# Designing a nanobody against a recombinase zinc beta ribbon protein

The target is a bacterial recombinase zinc beta ribbon domain-containing protein.

Target sequence: MILGKCPYCSDGNVEVRDKEVSGKKVKLYACSNAHWKTEDGELFELRDDASCEFRIWQNALGKYGKWLTYKEVRELLENETIEVELLSKKYGKKVYYKKFITLNPEYGVSVIWD

Starting nanobody sequence: EVQLVESGGGLVQAGGSLRLSCAASGFTSNYGYWGWYRQAPGKQRVVVASIYIDGFIKYANSVKGRFTISRDNAKNTVYLQMNSLKPEDTAVYYCARDTDGGIPSKYSWGQGTQVTVSS

Co-folded model of the target and the binder:
């Protein structure tokens, strides 16, 4: 499944890849030109035949209670920056707050804190 | 305040090995970027190896198969195992860290450790 054009290479498309990390199924949204190898399922080395490294884990913002949907990734690829709802737990309370997230060539996605 | 201290540099004959370490003090985040860079005399500082918070690793083509980056999050330390060293690897090696993963990111840098590979 293709979600959009890769923003960092001329001929790549961002596709959905099914992964298993620490026994849990997680999607990786990765450029079609980005390829990794792994021996332990936790560390991923870029392969020699890769010409791109762009990727976003479905759970990249999982620390903030956010798993990225296909729709959100499509919007992010089209608009570069989108607003999402994040969760913080403070003193036993759930607090929802809105932040912009943006594409990043090294991290995939970053939160804009101000 | 975050400070980075590199160690493990030195003089080694071609074909030899060294293990560099970089320890961070004053900050113990479980996320962020670690990188090893090197700068030869008269050259630009270039990336050698990177390890990202999500576990992704990349290497410069010139060191693939010879160098291995690793980390110990409990010790807040990153390592560079350098095998099959060549005279071309001679440089000051720096560790770098971006602990907020933010935009614009600013790295913290160590002071560097000299690696000299004799033929």
């Amino acid at each position: 499944m293709i979600l959009g054009k890769c923003p960092y290479c001329s001929d790549g498309n961002v596709e959905v890849r099914d992964k298993e990390v620490s026994g849990k199924k997680v999607k990786l949204y990765a450029c079609s030109n980005a390829h990794w190898k792994t021996e332990d399922g936790e560390l991923f080395e870029l392969r020699d035949d890769a010409s791109c490294e762009f990727r976003i884990w479905q759970n990249a913002l999982g620390k903030y209670g956010k798993w990225l949907t296909y729709k959100e990734v499509r919007e992010l690829l089209e608009n570069e920056t989108i607003e999402v709802e994040l969760l913080s737990k403070k003193y036993g309370k759930k607090v929802y707050y809105k932040k912009f997230i943006t594409l990043n060539p090294e991290y995939g996605v970053s939160v804009i804190w101000d | 305040e975050v400070q980075l201290v590199e160690s493990g540099g030195g003089l080694v004959q071609a074909g030899g090995s060294l293990r560099l370490s970089c320890a961070a003090s004053g900050f113990t985040s479980n996320y962020g970027y670690w990188g090893w860079y090197r700068q030869a005399p008269g050259k630009q500082r270039v990336v050698v190896a990177s390890i990202y918070i999500d576990g992704f690793i990349k290497y410069a083509n010139s060191v693939k198969g010879r160098f291995t980056i690793s980390r110990d999050n409990a010790k807040n330390t990153v390592y560079l195992q350098m095998n099959s060293l060549k005279p071309e690897d001679t440089a000051v090696y720096y560790c770098a860290r971006d602990t907020d993963g933010g935009i614009p990111s600013k790295y913290s840098w160590g002071q560097g450790t000299q690696v000299t590979v004799s033929s």

All structures and binding outcomes here are computed rather than measured, so they may be mistaken.

## 1. Y52F+F56L+I103D

Problem: In the binder's CDR2, Tyr52 rests against target Glu106 and Tyr107, and Phe56 against target Leu28, Trp36, Phe44, Arg55 and Trp57. Ile103 in CDR3 has no stable contact. How does Y52F+F56L+I103D compare with the starting sequence?

Solution: It comes out ahead in the prediction and becomes the parent sequence. Phe52 keeps the same partners, suggesting that the hydroxyl is dispensable. Leu56 contacts target Trp36, Phe44 and Glu45, Asp103 remains unengaged, and binder Lys58 gains a salt bridge to target Glu106. No single replacement can take the credit.

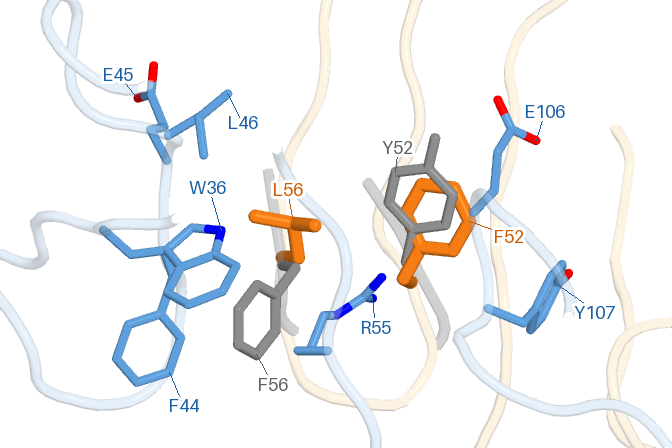
F56L and Y52F, with old side chains gray, new ones orange and target residues, including Trp36, Phe44 and Tyr107, blue. Each close-up shows one of several predicted models, with close polar atoms joined by dashes; the text counts only contacts that most of the models share.

## 2. L56F+T99D+K106I

Problem: Binder Leu56 touches target Trp36, Phe44 and Glu45. In CDR3, Thr99 has a backbone hydrogen bond with target Lys63, and Lys106 a salt bridge with target Asp114. What does L56F+T99D+K106I do?

Solution: The design scores below the parent sequence. The binder shifts, with Phe56 meeting target Trp36, Glu45, Leu46 and Arg55. Asp99 disengages, while Ile106 contacts target Lys63 and Tyr64. Binder Tyr33 and Asp98 lose contacts with target Tyr107, a possible cost that cannot be traced to one replacement.

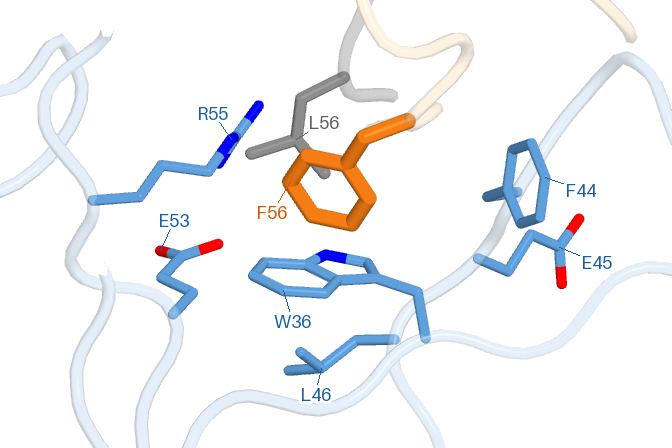
L56F beside target Trp36, Phe44, Glu45, Leu46 and Arg55.

## 3. D98I

Problem: Asp98 in CDR3 hydrogen-bonds to target Tyr107. How does D98I fare?

Solution: The predicted effect is negative, so Asp98 stays. Isoleucine lies against target Tyr107 but has no polar side-chain atom to keep the hydrogen bond. Binder Asp100 also loses its salt bridge to target Lys63. The contacts gained apparently do not repay these losses.

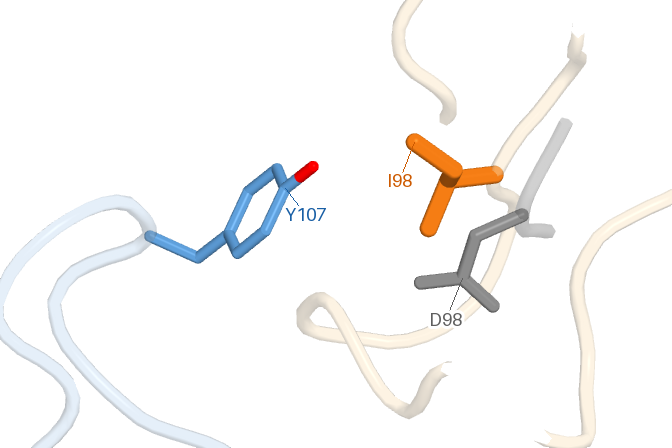
D98I beside target Tyr107.

## 4. I57W

Problem: Ile57 in CDR2 lies against target Leu43 and Glu45, and its backbone hydrogen-bonds to that of Phe44, in a target strand. What follows from I57W?

Solution: This design comes out behind in the prediction. Trp57 keeps those contacts and adds more with Phe44, but binder Lys58 loses target Glu53, and binder Phe52 loses target Glu106. The bulky ring may fit only at the expense of neighbouring CDR2 contacts.

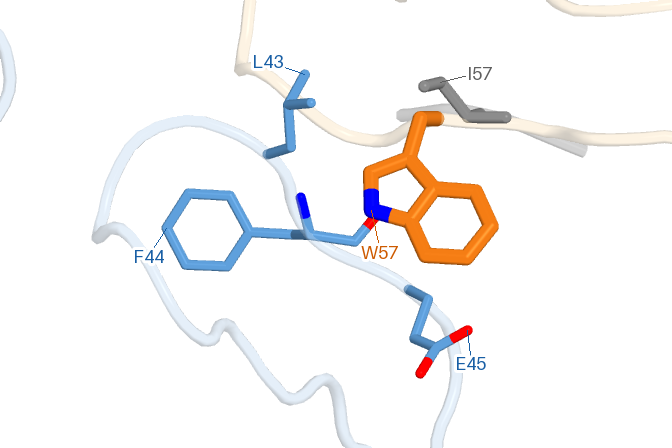
I57W with target Leu43, Phe44 and Glu45.

## 5. G32Y

Problem: Gly32 in CDR1 makes no lasting contact with the target. What is the effect of G32Y?

Solution: The design scores far above the parent sequence and takes its place. Tyr32 settles against target Tyr107 and Ser110 and hydrogen-bonds to the backbone of target Val111. Binder Asp98 now also presses against that target tyrosine. The new ring probably fills empty space, offering both a broad surface and a polar tip.

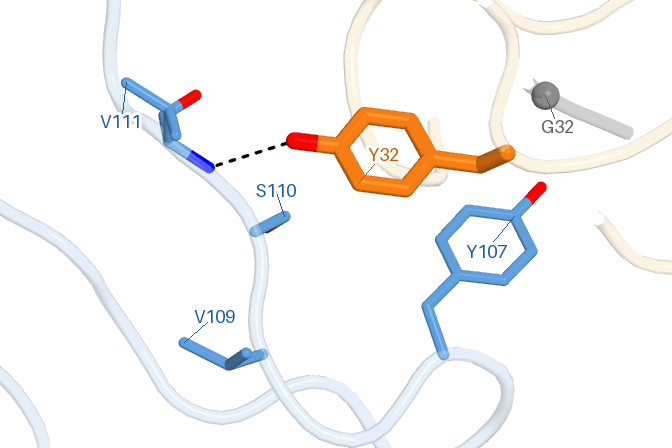
G32Y with target Tyr107, Ser110 and Val111, the old binder laid onto the new pose.

## 6. G55L

Problem: Gly55 in CDR2 shares a backbone-to-backbone hydrogen bond with target Phe44. How does G55L compare?

Solution: The predicted effect is strongly negative. Leu55 keeps the bond and adds contact with target Glu42 and Leu43, so the contacts do not explain the result. The loop may need a backbone shape that glycine adopts more easily than other residues.

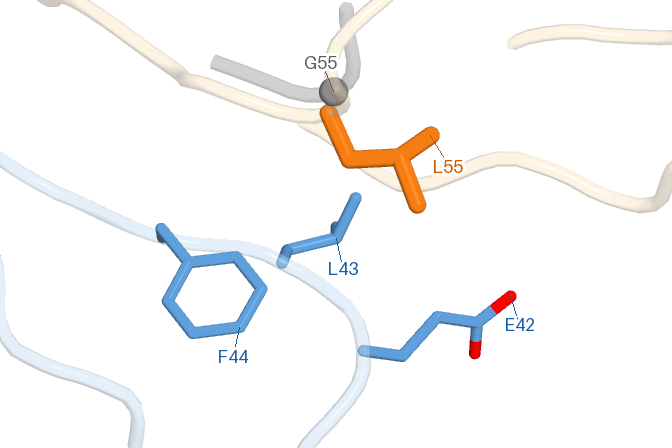
G55L beside target Glu42, Leu43 and Phe44.

## 7. I57E

Problem: Binder Ile57 sits against target Leu43 and Glu45 while pairing with the Phe44 backbone. What happens with I57E?

Solution: It comes out far behind in the prediction. No reliable binding arrangement emerges, so the new contacts are unknown. A carboxylate would plausibly suit neither the greasy Leu43 nor the like-charged Glu45.

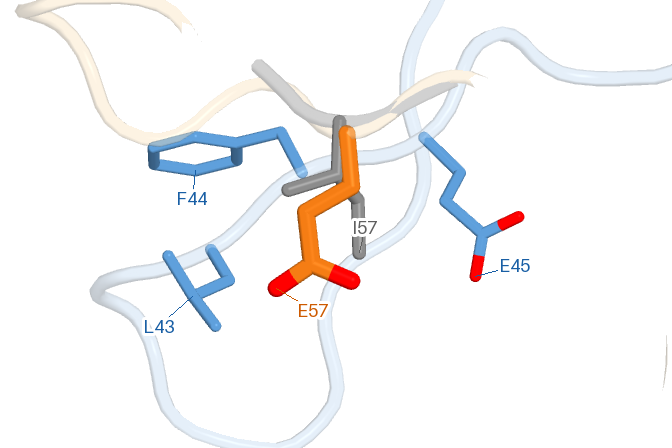
I57E laid onto the earlier design's pose, with target Leu43, Phe44 and Glu45.

## 8. G55W

Problem: Binder Gly55 meets target Phe44 through its backbone alone. Where does G55W place the design?

Solution: Far below the parent sequence is where it scores, and its position on the target is uncertain. Both the ring's bulk and the loss of glycine's backbone freedom could contribute.

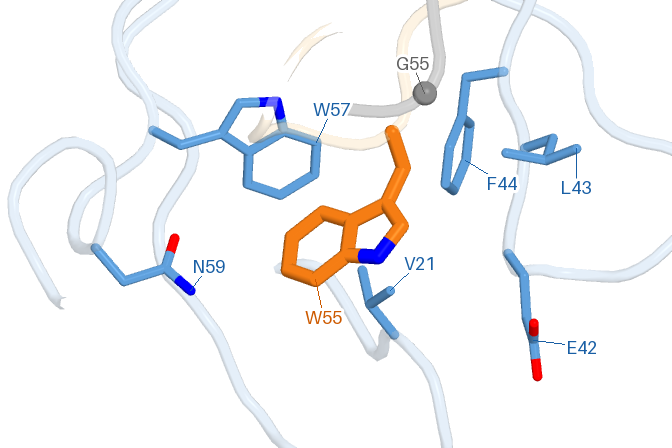
G55W with target Val21, Phe44, Trp57 and Asn59.

## 9. G55K

Problem: Binder Gly55 bonds to the target's Phe44 backbone, near the acidic target residue Glu42. What does G55K do?

Solution: The predicted effect is large and negative. Lys55 keeps the backbone bond, touches target Leu43 and forms a salt bridge with Glu42. However, hydrogen bonds from binder Tyr32 to target Val111 and from binder Gly101 to target Asn104 disappear. A matched charge seems unable to make up for losing glycine.

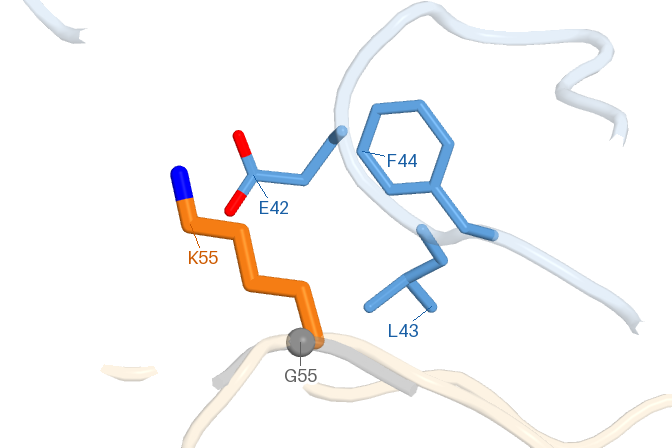
G55K beside target Glu42, Leu43 and Phe44.

## 10. G101E

Problem: Gly101 in CDR3 makes a backbone hydrogen bond to target Asn104. How does G101E fare?

Solution: The design scores far below the parent sequence. Glu101 instead touches and hydrogen-bonds to target Tyr64, while binder Tyr32 loses its contacts with target Ser110 and Val111. Making room for glutamate may disturb how CDR3 and CDR1 sit together on the target.

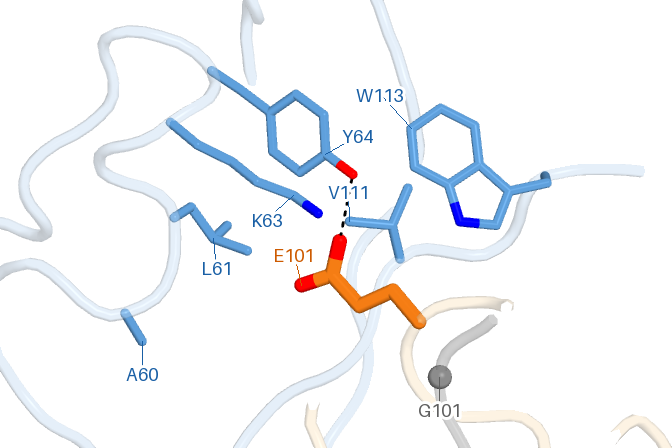
G101E with target Lys63, Tyr64, Val111 and Trp113, the old binder laid onto the new pose.

## 11. S105P

Problem: Ser105 in CDR3 has no consistent target partner. What comes of S105P?

Solution: The predicted effect is positive, and Pro105 joins the parent sequence. It only grazes target Tyr107. Binder Tyr32 trades target Ser110 and Val111 for Tyr64 and the Ala60 backbone, and binder Asn30 gains a backbone hydrogen bond to target Lys63. Proline restricts the backbone, so it may help indirectly by shaping the loop.

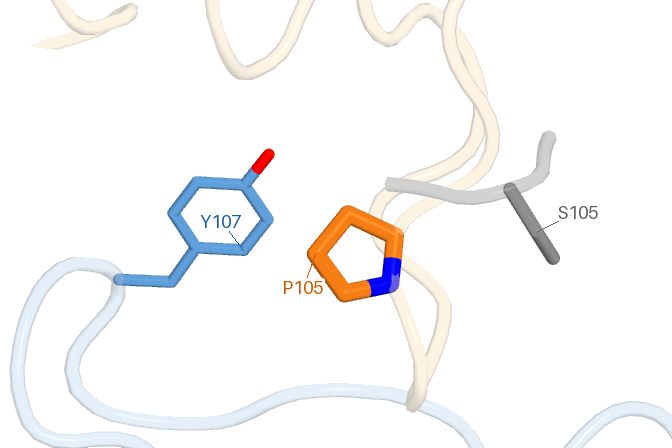
S105P with target Tyr107, the old binder laid onto the new pose.

## 12. N30D

Problem: Asn30 in CDR1 has a backbone hydrogen bond to target Lys63. What is the effect of N30D?

Solution: The design scores about level with the parent sequence, which is retained. Asp30 makes only glancing contact with Lys63, suggesting that neither the original bond nor a nearby opposite charge counts for much.

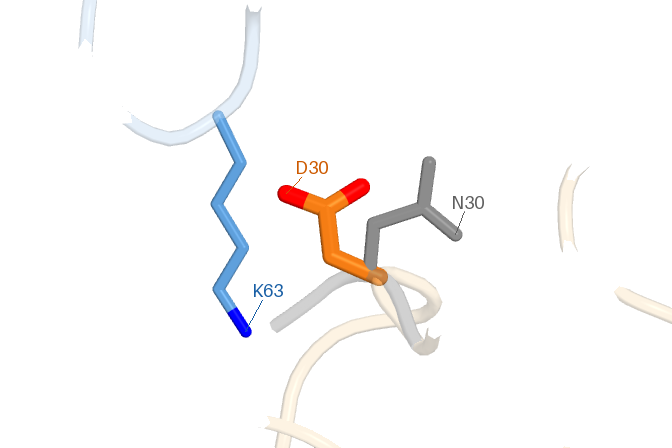
N30D beside target Lys63.

## 13. G55Y+Y59T+D100I

Problem: In CDR2, Gly55 pairs with the target's Phe44 backbone and Tyr59 brushes target Glu45. Asp100 in CDR3 has a backbone hydrogen bond to target Tyr64 and leans on target Trp113. How does G55Y+Y59T+D100I compare?

Solution: It comes out behind in the prediction. Tyr55 keeps the backbone bond, touches target Val21 and Trp57, and hydrogen-bonds to target Asn59. Thr59 and Ile100 keep their predecessors' contacts, while binder Asn30 loses its bond to target Lys63. Earlier designs make the loss of glycine a likely cause, though it is not isolated here.

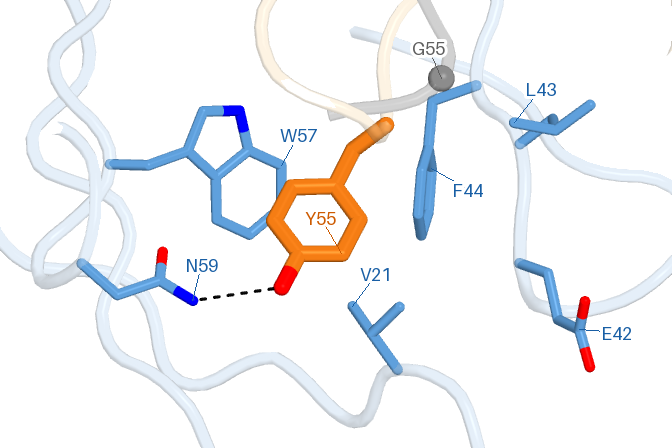
G55Y with target Val21, Phe44, Trp57 and Asn59.

## 14. I57L

Problem: Binder Ile57 contacts target Leu43 and Glu45 and bonds to the Phe44 backbone. What does I57L do?

Solution: The predicted effect is roughly neutral, and Ile57 stays. Leucine reproduces these contacts. Taken with the tryptophan and glutamate results, this suggests that moderate size and hydrophobicity matter more than exact branching.

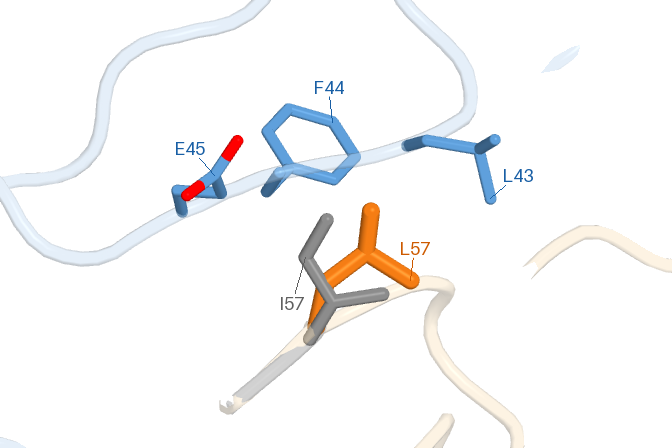
I57L with target Leu43, Phe44 and Glu45.

## 15. S29E+G55M+K58E

Problem: Ser29 in CDR1 hydrogen-bonds to target Lys63. Binder Gly55 pairs with target Phe44, and binder Lys58 forms salt bridges with target Glu53 and Glu106. What follows from S29E+G55M+K58E?

Solution: This combination comes out far behind in the prediction, with no dependable placement on the target. Losing glycine and putting a negative charge beside two target glutamates are both plausible causes, but the replacements cannot be separated.

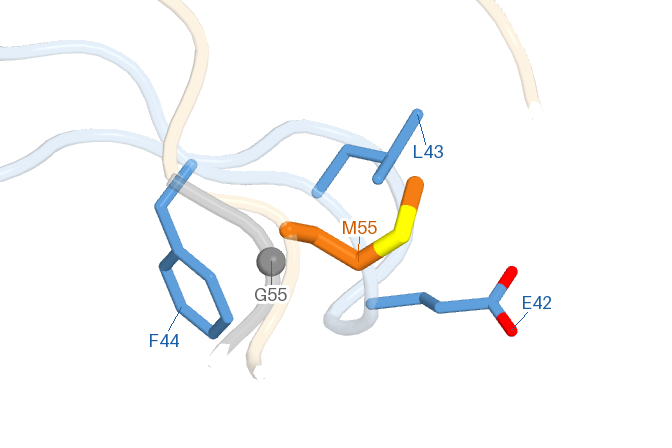
G55M laid onto the earlier design's pose, with target Glu42, Leu43 and Phe44.

## 16. S29D

Problem: Binder Ser29 forms a hydrogen bond with target Lys63. How does S29D fare?

Solution: It comes out about even in the prediction, leaving the parent sequence unchanged. Asp29 scarcely reaches Lys63, so the serine's bond probably contributes little.

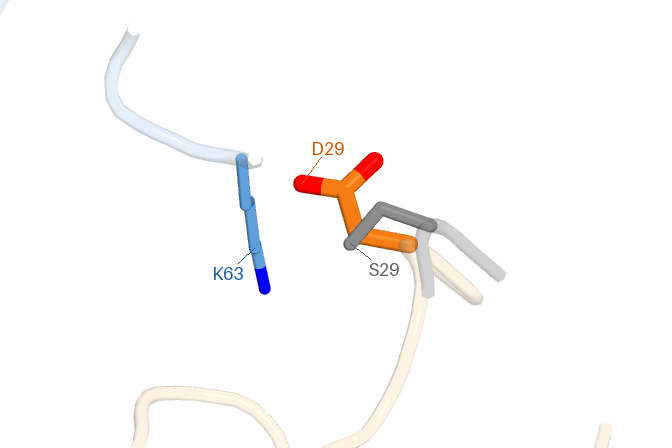
S29D beside target Lys63.

## What the predictions favor

The best design is design 11, which carries G32Y+Y52F+F56L+I103D+S105P and scores far above the start in the prediction.

Final sequence: EVQLVESGGGLVQAGGSLRLSCAASGFTSNYYYWGWYRQAPGKQRVVVASIFIDGLIKYANSVKGRFTISRDNAKNTVYLQMNSLKPEDTAVYYCARDTDGGDPPKYSWGQGTQVTVSS

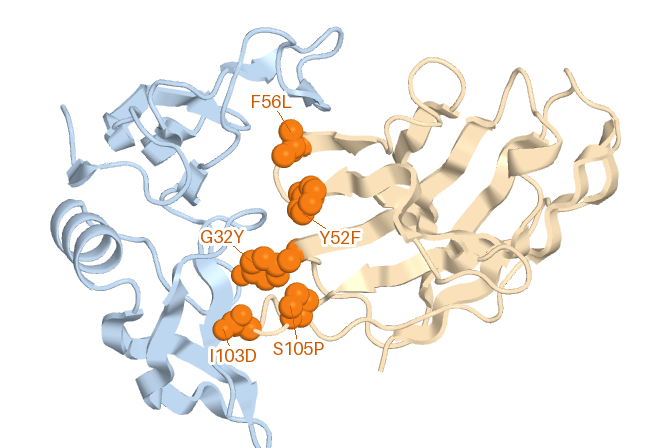
The final complex, with the target pale blue, the binder pale orange and side chains that differ from the start as orange spheres.

The predictions favor a CDR2 that pairs with the target's Phe44 backbone, using glycine at binder position 55 and a medium hydrophobic residue, isoleucine or leucine, at 57. Around them, binder Phe52 lies on target Glu106 and Tyr107, binder Asp54 pairs with target Arg55, and binder Lys58 with target Glu53 and Glu106, although these three are not tested individually.

Near target Tyr107, the favored binder residues are tyrosine at 32, a hydrogen-bonding aspartate at 98 and proline at 105. Glycine is preferred over glutamate at 101, and in the final model both it and binder Asp103 pair with the backbone of target Val111. Binder positions 29 and 30 each accept aspartate without benefit.

The predictions argue against adding a side chain at 55, placing a large ring or an acid at 57, and trading Asp98 for a hydrophobic residue, even where such replacements bring new contacts.